# Tuning an antibody against a Bradyrhizobium DUF6894 protein

A phenylalanine on a strand, surrounded by antibody side chains, is the landmark of this site on a DUF6894 domain-containing protein from Bradyrhizobium. Nearby lie an acidic loop and one face of a helix. The binder is an antibody Fv, with heavy (HC) and light (LC) variable domains. All structures here are predicted, and each verdict on binding is computed from them rather than measured.

Target sequence, possibly one domain of the protein: MTRYFFDIQSGRDCFADEEGLELPNQKAAEIEAMQTLLGIARDSILGDQRPDMSVEVRSATERLFCAALVYRTPGTRQ

Starting Fv: VH: EVQLVESGGGLVQPGRSLRLSCTASGFTFSWFAMDWVRQAPGKGLEWVAEINTRSYDYHTEYAESVKGRFTISRDDSKSIVYLQMNSLRTEDTALYYCTRDNTPPYIPSASRFFAVWGKGTTVTVSS VL: DIQMTQSPSSVSASVGDRVTITCRASQSISDYLNWYQQKPGKAPKLLIYKASNLKSGVPSRFSGSGSGTDFTLTISSLQPEDFASYFCQQSYTYPWTFGGGTKVEME

In silico complex, binder last:
């Protein structure tokens, strides 16, 4: 069991996870992060918004990985 | 800062209606489930109602003592949660707190607790 | 509904005392048990979540233990600011339910 922290970003909105969640391994943390990202994404789509969003996962001592959803249109690059 | 400010309390006669409001600020309101918790004078805490987020289709739950009489609702564009209280009884007399859950409910394994509380608004139901 | 039975209903204690408060659920709630502190005229404040996890910023003299049906909140050395009421609350299933409270008073 390791404590994982899930920091959420969606456009300018953010949530810094101070409590964390005890999970058996990083694979469980990956699943948790993906479910979180999908929930926020669904809520944004239902609200007619398409910001970039991410869930950054860390332990007490280090950053581990980030799950992100990025929406791009052809006219916004370069 | 994170704040919840309740309003709409007052003195009403039994059988009448009252609507409480709770205005939220300092956090992304639409990400959190919101609850009402009440405390009768000199008594303990009683959970009253909860409304979840849009992702959960604004699912509501009620304490048995208020089911059918009270309705919780929210307006995410205004960051307000409401409690419509119909058919009020003397036992509904209490200080009513608005509360926020600790994390967005999108984190399905997270522990749930009432992380943020307002100062409450007093409802007195008497003849 | 899961009933939460809290004991004692009150305790008289002095600064420096060890105070133990118990909470019993009418059925197993695993470790989905929270502890709140409430001072007169104030809203409740979370101390402990999921039976034994100390909320950030809460002094280490507070501790929680238990799982299943029997839970304990312990204050290892009572301080003047700890005179308050304490409530357990289960977060296992709707409806969320609180214990009846324990008032910790100055002897």
């Amino acid at each position: 069991m390791t404590r994982y922290f899930f920091d959420i970003q969606s456009g300018r909105d953010c949530f810094a996870d101070e409590e964390g969640l005890e999970l058996p391994n990083q694979k469980a943390a990956e699943i948790e992060a993906m479910q979180t990202l999908l929930g926020i994404a669904r809520d944004s789509i239902l609200g007619d918004q398409r910001p970039d969003m991410s869930v950054e996962v860390r332990s007490a001592t280090e950053r581990l990985f980030c799950a992100a959803l990025v929406y791009r249109t052809p006219g916004t690059r370069q | 800062e994170v704040q919840l400010v309740e309003s709409g309390g007052g003195l009403v006669q039994p059988g009448r209606s009252l609507r409480l409001s709770c205005t939220a600020s300092g956090f992304t309101f639409s990400w959190f489930a919101m609850d009402w918790v009440r405390q009768a004078p000199g008594k303990g805490l009683e959970w009253v109602a909860e409304i979840n987020t849009r992702s959960y289709d604004y699912h509501t739950e009620y304490a048995e003592s208020v089911k059918g009489r009270f309705t919780i609702s929210r307006d995410d564009s205004k960051s307000i949660v409401y409690l419509q209280m119909n058919s009020l009884r003397t036992e509904d007399t209490a200080l009513y707190y608005c509360t926020r859950d600790n994390t967005p409910p999108y984190i399905p394994s997270a522990s749930r607790f009432f992380a943020v509380w307002g100062k409450g608004t007093t409802v007195t139901v008497s003849s | 509904d899961i009933q939460m039975t809290q004991s004692p209903s009150s305790v008289s204690a002095s600064v420096g005392d060890r105070v133990t408060i118990t909470c019993r659920a009418s059925q197993s709630i695993s470790d989905y048990l929270n502890w709140y502190q409430q001072k007169p005229g104030k809203a409740p404040k979370l101390l402990i979540y999921k039976a034994s996890n100390l909320k950030s910023g809460v002094p280490s003299r507070f501790s929680g233990s238990g799982s299943g049906t029997d839970f304990t909140l312990t204050i290892s050395s009572l301080q003047p600011e700890d005179f308050a009421s304490y409530f357990c609350q289960q977060s296992y299933t709707y409806p969320w339910t609180f214990g009846g409270g324990t008032k910790v008073e100055m002897e």

Numbering is sequential along each chain, and residues without an HC or LC label belong to the target.

At the start, the landmark Phe15 touches HC Trp31, HC Phe32, HC Thr103 and HC Pro104. On the target helix, Asp43 meets HC Arg54, HC Ser55 and HC Tyr106. In the acidic loop, Glu19 lies against HC Phe113 and LC Tyr49 and forms a salt bridge with LC Lys55. Each candidate is built from, and compared with, the best design so far, called the parent.

## Candidate 1: HC W31K

Problem: What happens when HC W31K replaces a broad aromatic ring in CDR-H1 with a flexible, charged chain?

Solution: Predicted affinity falls, and the parent stays. HC Trp31 spreads across Ile8, Ser10, Asp13, Cys14 and Phe15 on the target's strands. With lysine, the antibody cannot be placed reliably, so its contacts are unknown. A possible charge pairing with Asp13 seems a poor trade for the ring's packing surface.

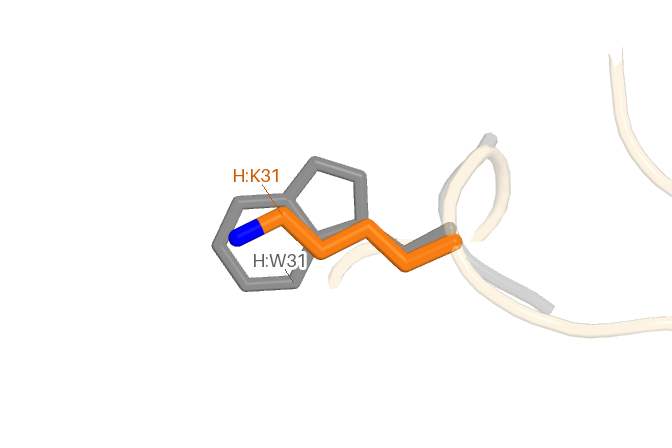
HC W31K, with the old binder overlaid on the new model and no target residue near enough to draw; close-ups show old side chains in gray, new ones in orange and target residues in blue. Dashes in these pictures mark polar contacts in a single prediction; the text goes by what most predictions agree on, which may be fewer bonds.

## Candidate 2: HC P108H

Problem: HC P108H exchanges a rigid CDR-H3 proline for histidine. How does the complex respond?

Solution: The substitution is predicted to stabilize the complex and is carried forward. Where proline simply rests against target Glu32, HC His108 makes a backbone hydrogen bond to it and contacts Gln35. Elsewhere, LC Ser56 gains hydrogen bonds to Glu19. Unlike proline, histidine has a backbone NH and a polar ring, which plausibly suit this polar stretch of helix.

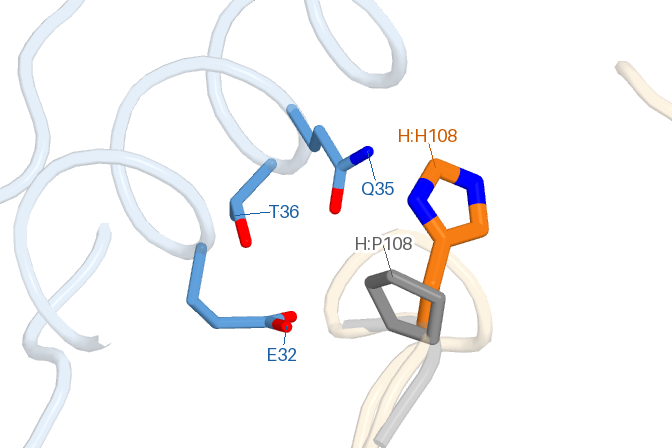
HC P108H with target Glu32, Gln35 and Thr36.

## Candidate 3: HC R54G

Problem: What follows when HC R54G removes a long, positive side chain from CDR-H2?

Solution: This is predicted to impair binding, so arginine stays. In the parent, HC Arg54 forms a salt bridge with target Asp43, hydrogen-bonds to its backbone and lies against Leu46 and Gly47. The candidate yields no dependable arrangement. Glycine offers neither charge nor reach, which probably loosens the hold on the helix.

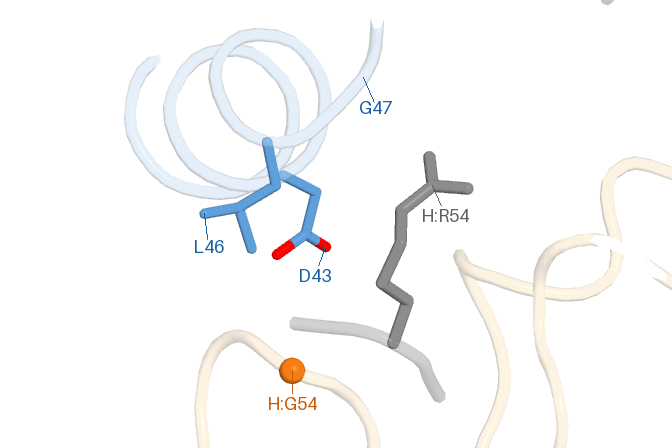
HC R54G with target Asp43, Leu46 and Gly47.

## Candidate 4: HC W31F, R54I and F113D

Problem: HC W31F shrinks a ring, HC R54I removes a charge, and HC F113D puts an acid in CDR-H3. What is their joint effect?

Solution: Predicted affinity falls sharply, and none is kept. No reliable complex emerges. Phenylalanine could cover less of the strands than tryptophan, isoleucine cannot form the salt bridge to Asp43, and aspartate might repel Glu19, which HC Phe113 only grazes. Their shares of the loss cannot be separated.

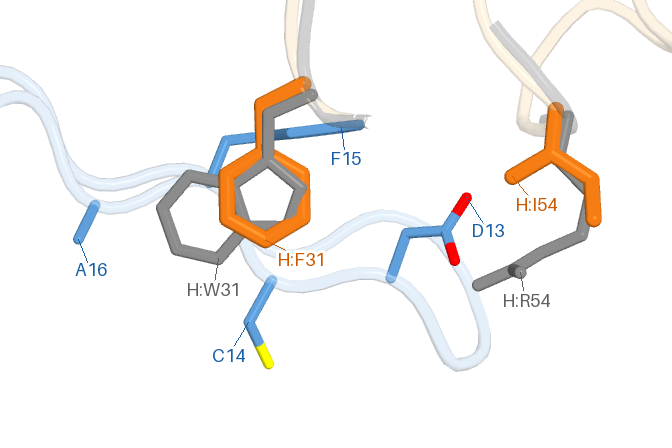
HC W31F and HC R54I, with the old binder overlaid on the new model, and target Asp13, Cys14, Phe15 and Ala16.

## Candidate 5: HC S55L, S109G and F113S

Problem: HC S55L adds bulk to CDR-H2, while HC S109G and HC F113S trim CDR-H3. Where does the balance lie?

Solution: The trio is predicted to improve binding, and this candidate becomes the parent. HC Leu55 sits against target Asp43 and makes a backbone hydrogen bond to it, where serine only brushes the helix. HC Gly109 gives up serine's hydrogen bonds to Glu32 and most of its contact with Leu21, while HC Ser113 has no lasting partner.

Elsewhere, HC Asn102 gains a hydrogen bond to Glu19, HC Arg54 settles against Asp43, and HC Ile107 trades Glu32 for the more hydrophobic Phe6. LC Tyr49 loses hydrogen bonds to Arg3 and Glu19. The benefit may lie in this wider rearrangement, but no single substitution can claim it.

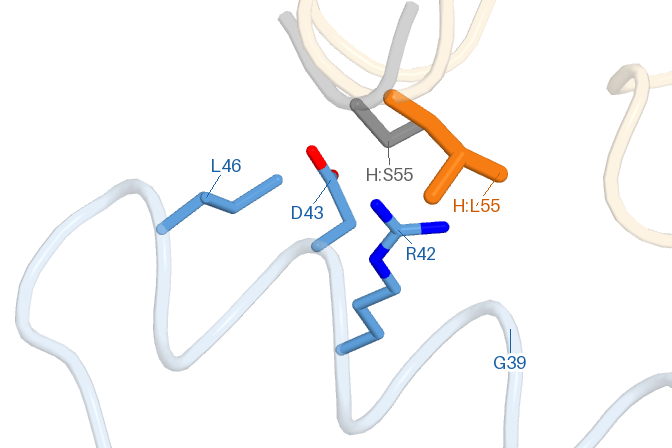
HC S55L with target Gly39, Arg42, Asp43 and Leu46.

## Candidate 6: HC D101G

Problem: What does HC D101G do by removing an acidic side chain near the base of CDR-H3?

Solution: It is predicted to destabilize the complex severely and is dropped. HC Asp101 has no persistent contact with the target, and the candidate cannot be positioned with confidence, so contacts do not explain the result. Aspartate may help hold the loop in shape, whereas glycine would let it flex.

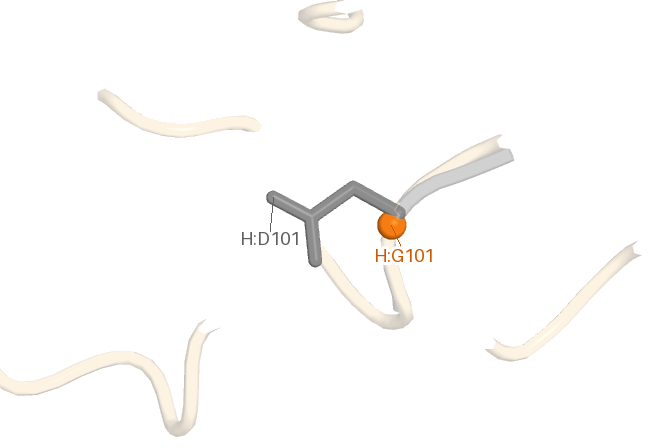
HC D101G, with no target residue near enough to draw.

## Candidate 7: HC W31G

Problem: How does the current parent take HC W31G, which leaves this CDR-H1 position without a side chain?

Solution: Predicted affinity falls steeply, so tryptophan remains. Glycine has nothing to replace the ring's coverage of target Ile8, Ser10 and Asp13 through Phe15, and no trustworthy binding geometry appears. Together with the lysine result, this suggests that the strands need a broad, flat partner.

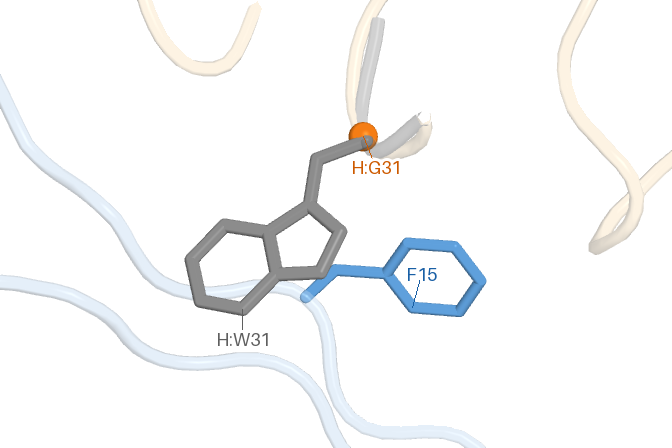
HC W31G, with the old binder overlaid on the new model, and target Phe15.

## Candidate 8: HC P104L and LC N53D

Problem: HC P104L puts a larger hydrophobic residue in CDR-H3, and LC N53D adds a negative charge to CDR-L2. How does the pair fare?

Solution: It is predicted to impair binding greatly, and the parent stands. There, HC Pro104 nestles against target Phe15 and LC Asn53 hydrogen-bonds to Arg3. The candidate's placement is too uncertain to read. Aspartate could in principle pair with Arg3, which makes the loss of proline's compact ring a suspect, but neither substitution is tested alone.

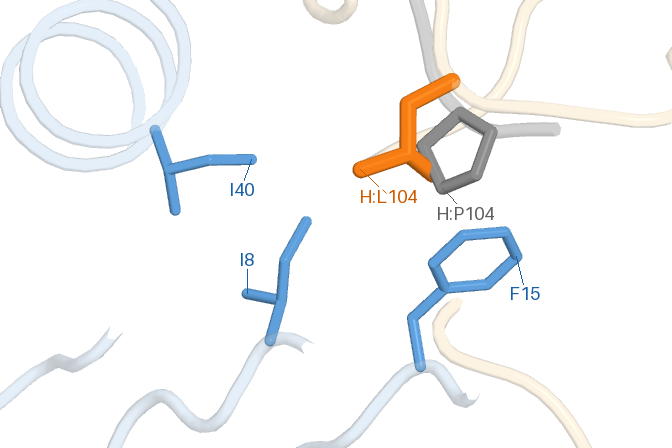
HC P104L with target Ile8, Phe15 and Ile40.

## Candidate 9: HC P104N, HC I107T and LC S56T

Problem: HC P104N and HC I107T make CDR-H3 more polar, while LC S56T adds a methyl group to CDR-L2. What results?

Solution: A large fall in predicted affinity rules out the set, which gives no credible bound structure. In the parent, HC Pro104 meets Phe15, and HC Ile107 fits among target Phe6, Ile8, Phe15 and Leu21. LC Ser56 merely skims Glu18. Polar groups probably suit that hydrophobic patch poorly, although the individual effects remain unresolved.

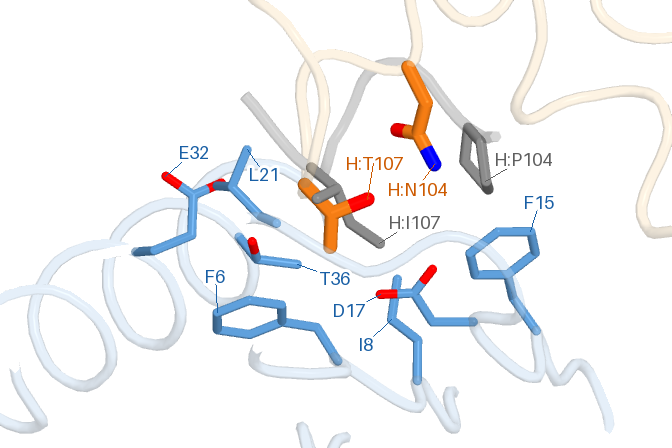
HC I107T and HC P104N with target residues including Phe6, Ile8, Phe15 and Leu21.

## Candidate 10: HC N52T

Problem: HC N52T swaps an amide for a branched, hydroxyl-bearing side chain in CDR-H2. What is the effect?

Solution: Predicted affinity rises, and threonine joins the parent. Neither residue touches the target consistently, but nearby HC Leu55 gains contact with Gly39. The effect appears indirect, perhaps through the way the loop sits against the helix.

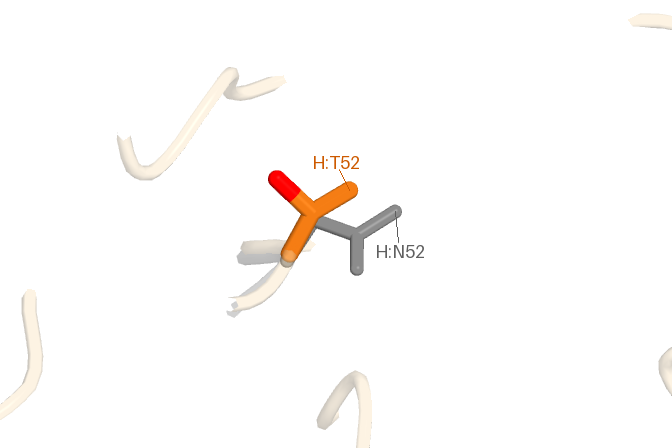
HC N52T, with no target residue near enough to draw.

## Candidate 11: HC L55S and P105V

Problem: HC L55S restores the original CDR-H2 serine, and HC P105V replaces a CDR-H3 proline. What do they do together?

Solution: They are predicted to stabilize the complex, and both are retained. HC Ser55 hydrogen-bonds to target Asp43, replacing leucine's backbone bond and its packing against Gly39, Arg42 and Asp43. HC Val105, like the proline before it, makes no sustained contact.

Next door, HC Pro104 now reaches Ile8, and HC Thr103 leans on Glu19 instead of hydrogen-bonding to it. HC Arg54 loses touch with Gly47. A better seating of CDR-H3 is one possible explanation, though the new serine bond could also contribute.

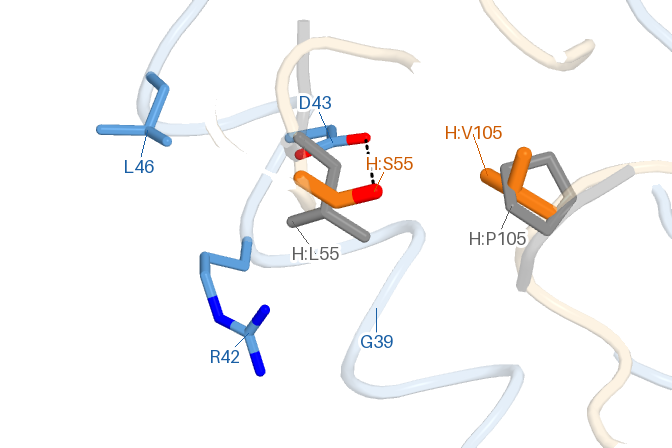
HC L55S and HC P105V with target Gly39, Arg42, Asp43 and Leu46.

## Candidate 12: HC A110R

Problem: What comes of HC A110R, which turns a small CDR-H3 residue into a long, positive one?

Solution: It is predicted to impair binding, so alanine stays. HC Ala110 lightly touches target Glu19 and Leu21. Arginine forms a salt bridge with Asp17, hydrogen-bonds to the Gly20 backbone and stretches along Glu19 through Leu21. However, HC Ile107 loses its packing against Leu21, as does HC His108 against Glu32. The attractive new contacts seem to cost more in the neighbors' fit than they return.

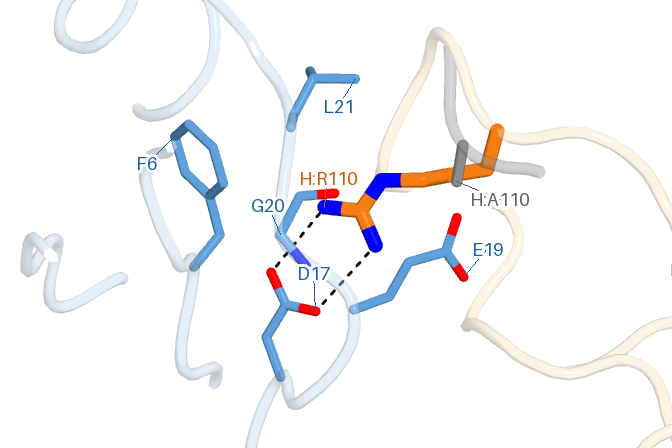
HC A110R with target Phe6, Asp17, Glu19, Gly20 and Leu21.

## Candidate 13: HC R54Q, H108Q and S111L

Problem: HC R54Q and HC H108Q introduce glutamines, while HC S111L makes a CDR-H3 position hydrophobic. How does this candidate compare?

Solution: Predicted affinity falls far below the parent's, and the set is discarded. HC Gln54 scarcely reaches target Asp43 and Leu46, where arginine rests. HC Gln108 keeps the backbone bond to Glu32 but loses histidine's side-chain bond and its packing on the helix. HC Leu111 forfeits serine's hydrogen bonds to Glu19.

HC Asn102 and HC Thr103 also lose contacts with Glu19, and HC Ile107 leaves Phe6. A hydrogen bond from LC Tyr49 to Arg3 and a salt bridge from LC Lys55 to Glu19 apparently cannot compensate. Any of the substitutions may contribute.

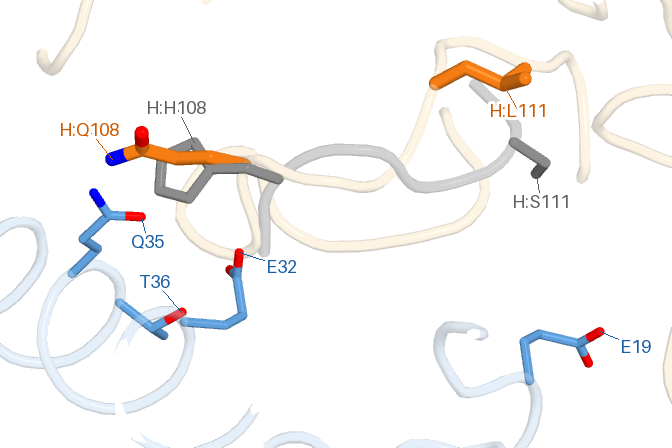
HC H108Q and HC S111L with target Glu19, Glu32, Gln35 and Thr36.

## Candidate 14: HC S55N and LC S56D

Problem: What if serines in CDR-H2 and CDR-L2 become an amide and an acid, through HC S55N and LC S56D?

Solution: Predicted affinity is essentially unchanged, and the parent is kept. HC Asn55 exchanges serine's hydrogen bond to target Asp43 for a backbone bond to Arg42. LC Asp56 brings negative charge near Glu18, which serine only grazes, and HC Trp31 loses contact with Ser10. These shifts may be minor or may offset one another.

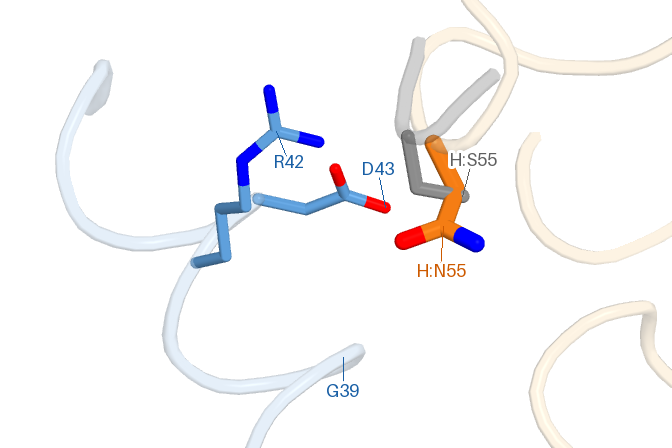
HC S55N with target Gly39, Arg42 and Asp43.

## Candidate 15: LC N53Y

Problem: LC N53Y places a large aromatic residue in CDR-L2. What does that do?

Solution: The predicted stability of the complex holds about level, and the substitution is not adopted. Asparagine hydrogen-bonds to target Arg3, whereas tyrosine lies against Arg3 and Glu22 and hydrogen-bonds to the latter. LC Tyr49 picks up a bond to Arg3. The two arrangements appear comparable despite tyrosine's wider reach.

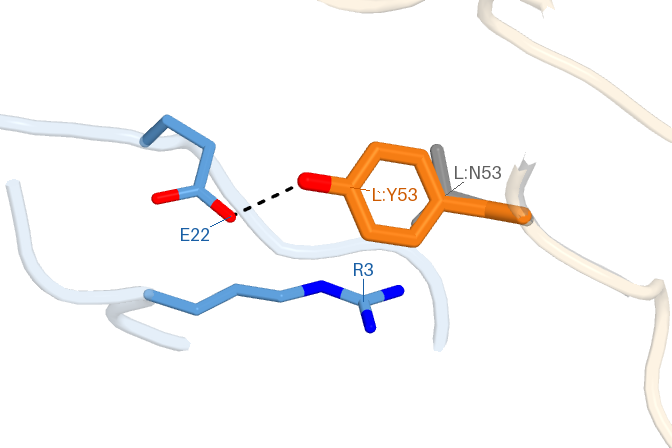
LC N53Y with target Arg3 and Glu22.

## The design with HC N52T, P105V, P108H, S109G and F113S

Candidate 11 is the best overall, with a confidently modelled interface and predicted binding far better than the start's. HC position 55 is back to serine, and the LC is unchanged.

Final Fv: VH: EVQLVESGGGLVQPGRSLRLSCTASGFTFSWFAMDWVRQAPGKGLEWVAEITTRSYDYHTEYAESVKGRFTISRDDSKSIVYLQMNSLRTEDTALYYCTRDNTPVYIHGASRSFAVWGKGTTVTVSS VL: DIQMTQSPSSVSASVGDRVTITCRASQSISDYLNWYQQKPGKAPKLLIYKASNLKSGVPSRFSGSGSGTDFTLTISSLQPEDFASYFCQQSYTYPWTFGGGTKVEME

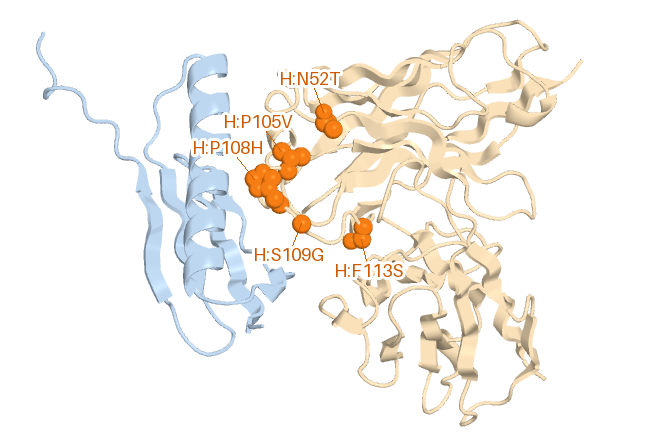
The whole final complex, with the target in pale blue, the binder in pale orange and side chains that differ from the start as orange spheres.

## What this target wants from a binder

On the target's strands, the predictions favor close hydrophobic packing around Phe15: a broad ring at HC Trp31, a compact one at HC Pro104, and a branched chain at HC Ile107 that also reaches Phe6, Ile8 and Leu21. The case for tryptophan is the most direct, since the others change only in combinations.

Along the helix, they favor a long side chain at HC Arg54, which lies against Asp43 and Leu46 even without its earlier salt bridge, and hydrogen bonding from HC His108 to Glu32. HC Tyr106 spans Thr36 to Asp43 but is never varied. At the acidic loop, the best model engages Glu19 through small, neutral polar residues, HC Asn102 and HC Ser111.

HC position 55 and LC position 53 appear more tolerant, and residues without direct contacts can matter, with HC Thr52 and HC Asp101 both preferred. The predictions argue against stripping the side chains from HC positions 31, 54 or 101, facing the hydrophobic patch with polar groups, or adding a bulky salt-bridge partner at HC position 110 at the expense of its neighbors' packing.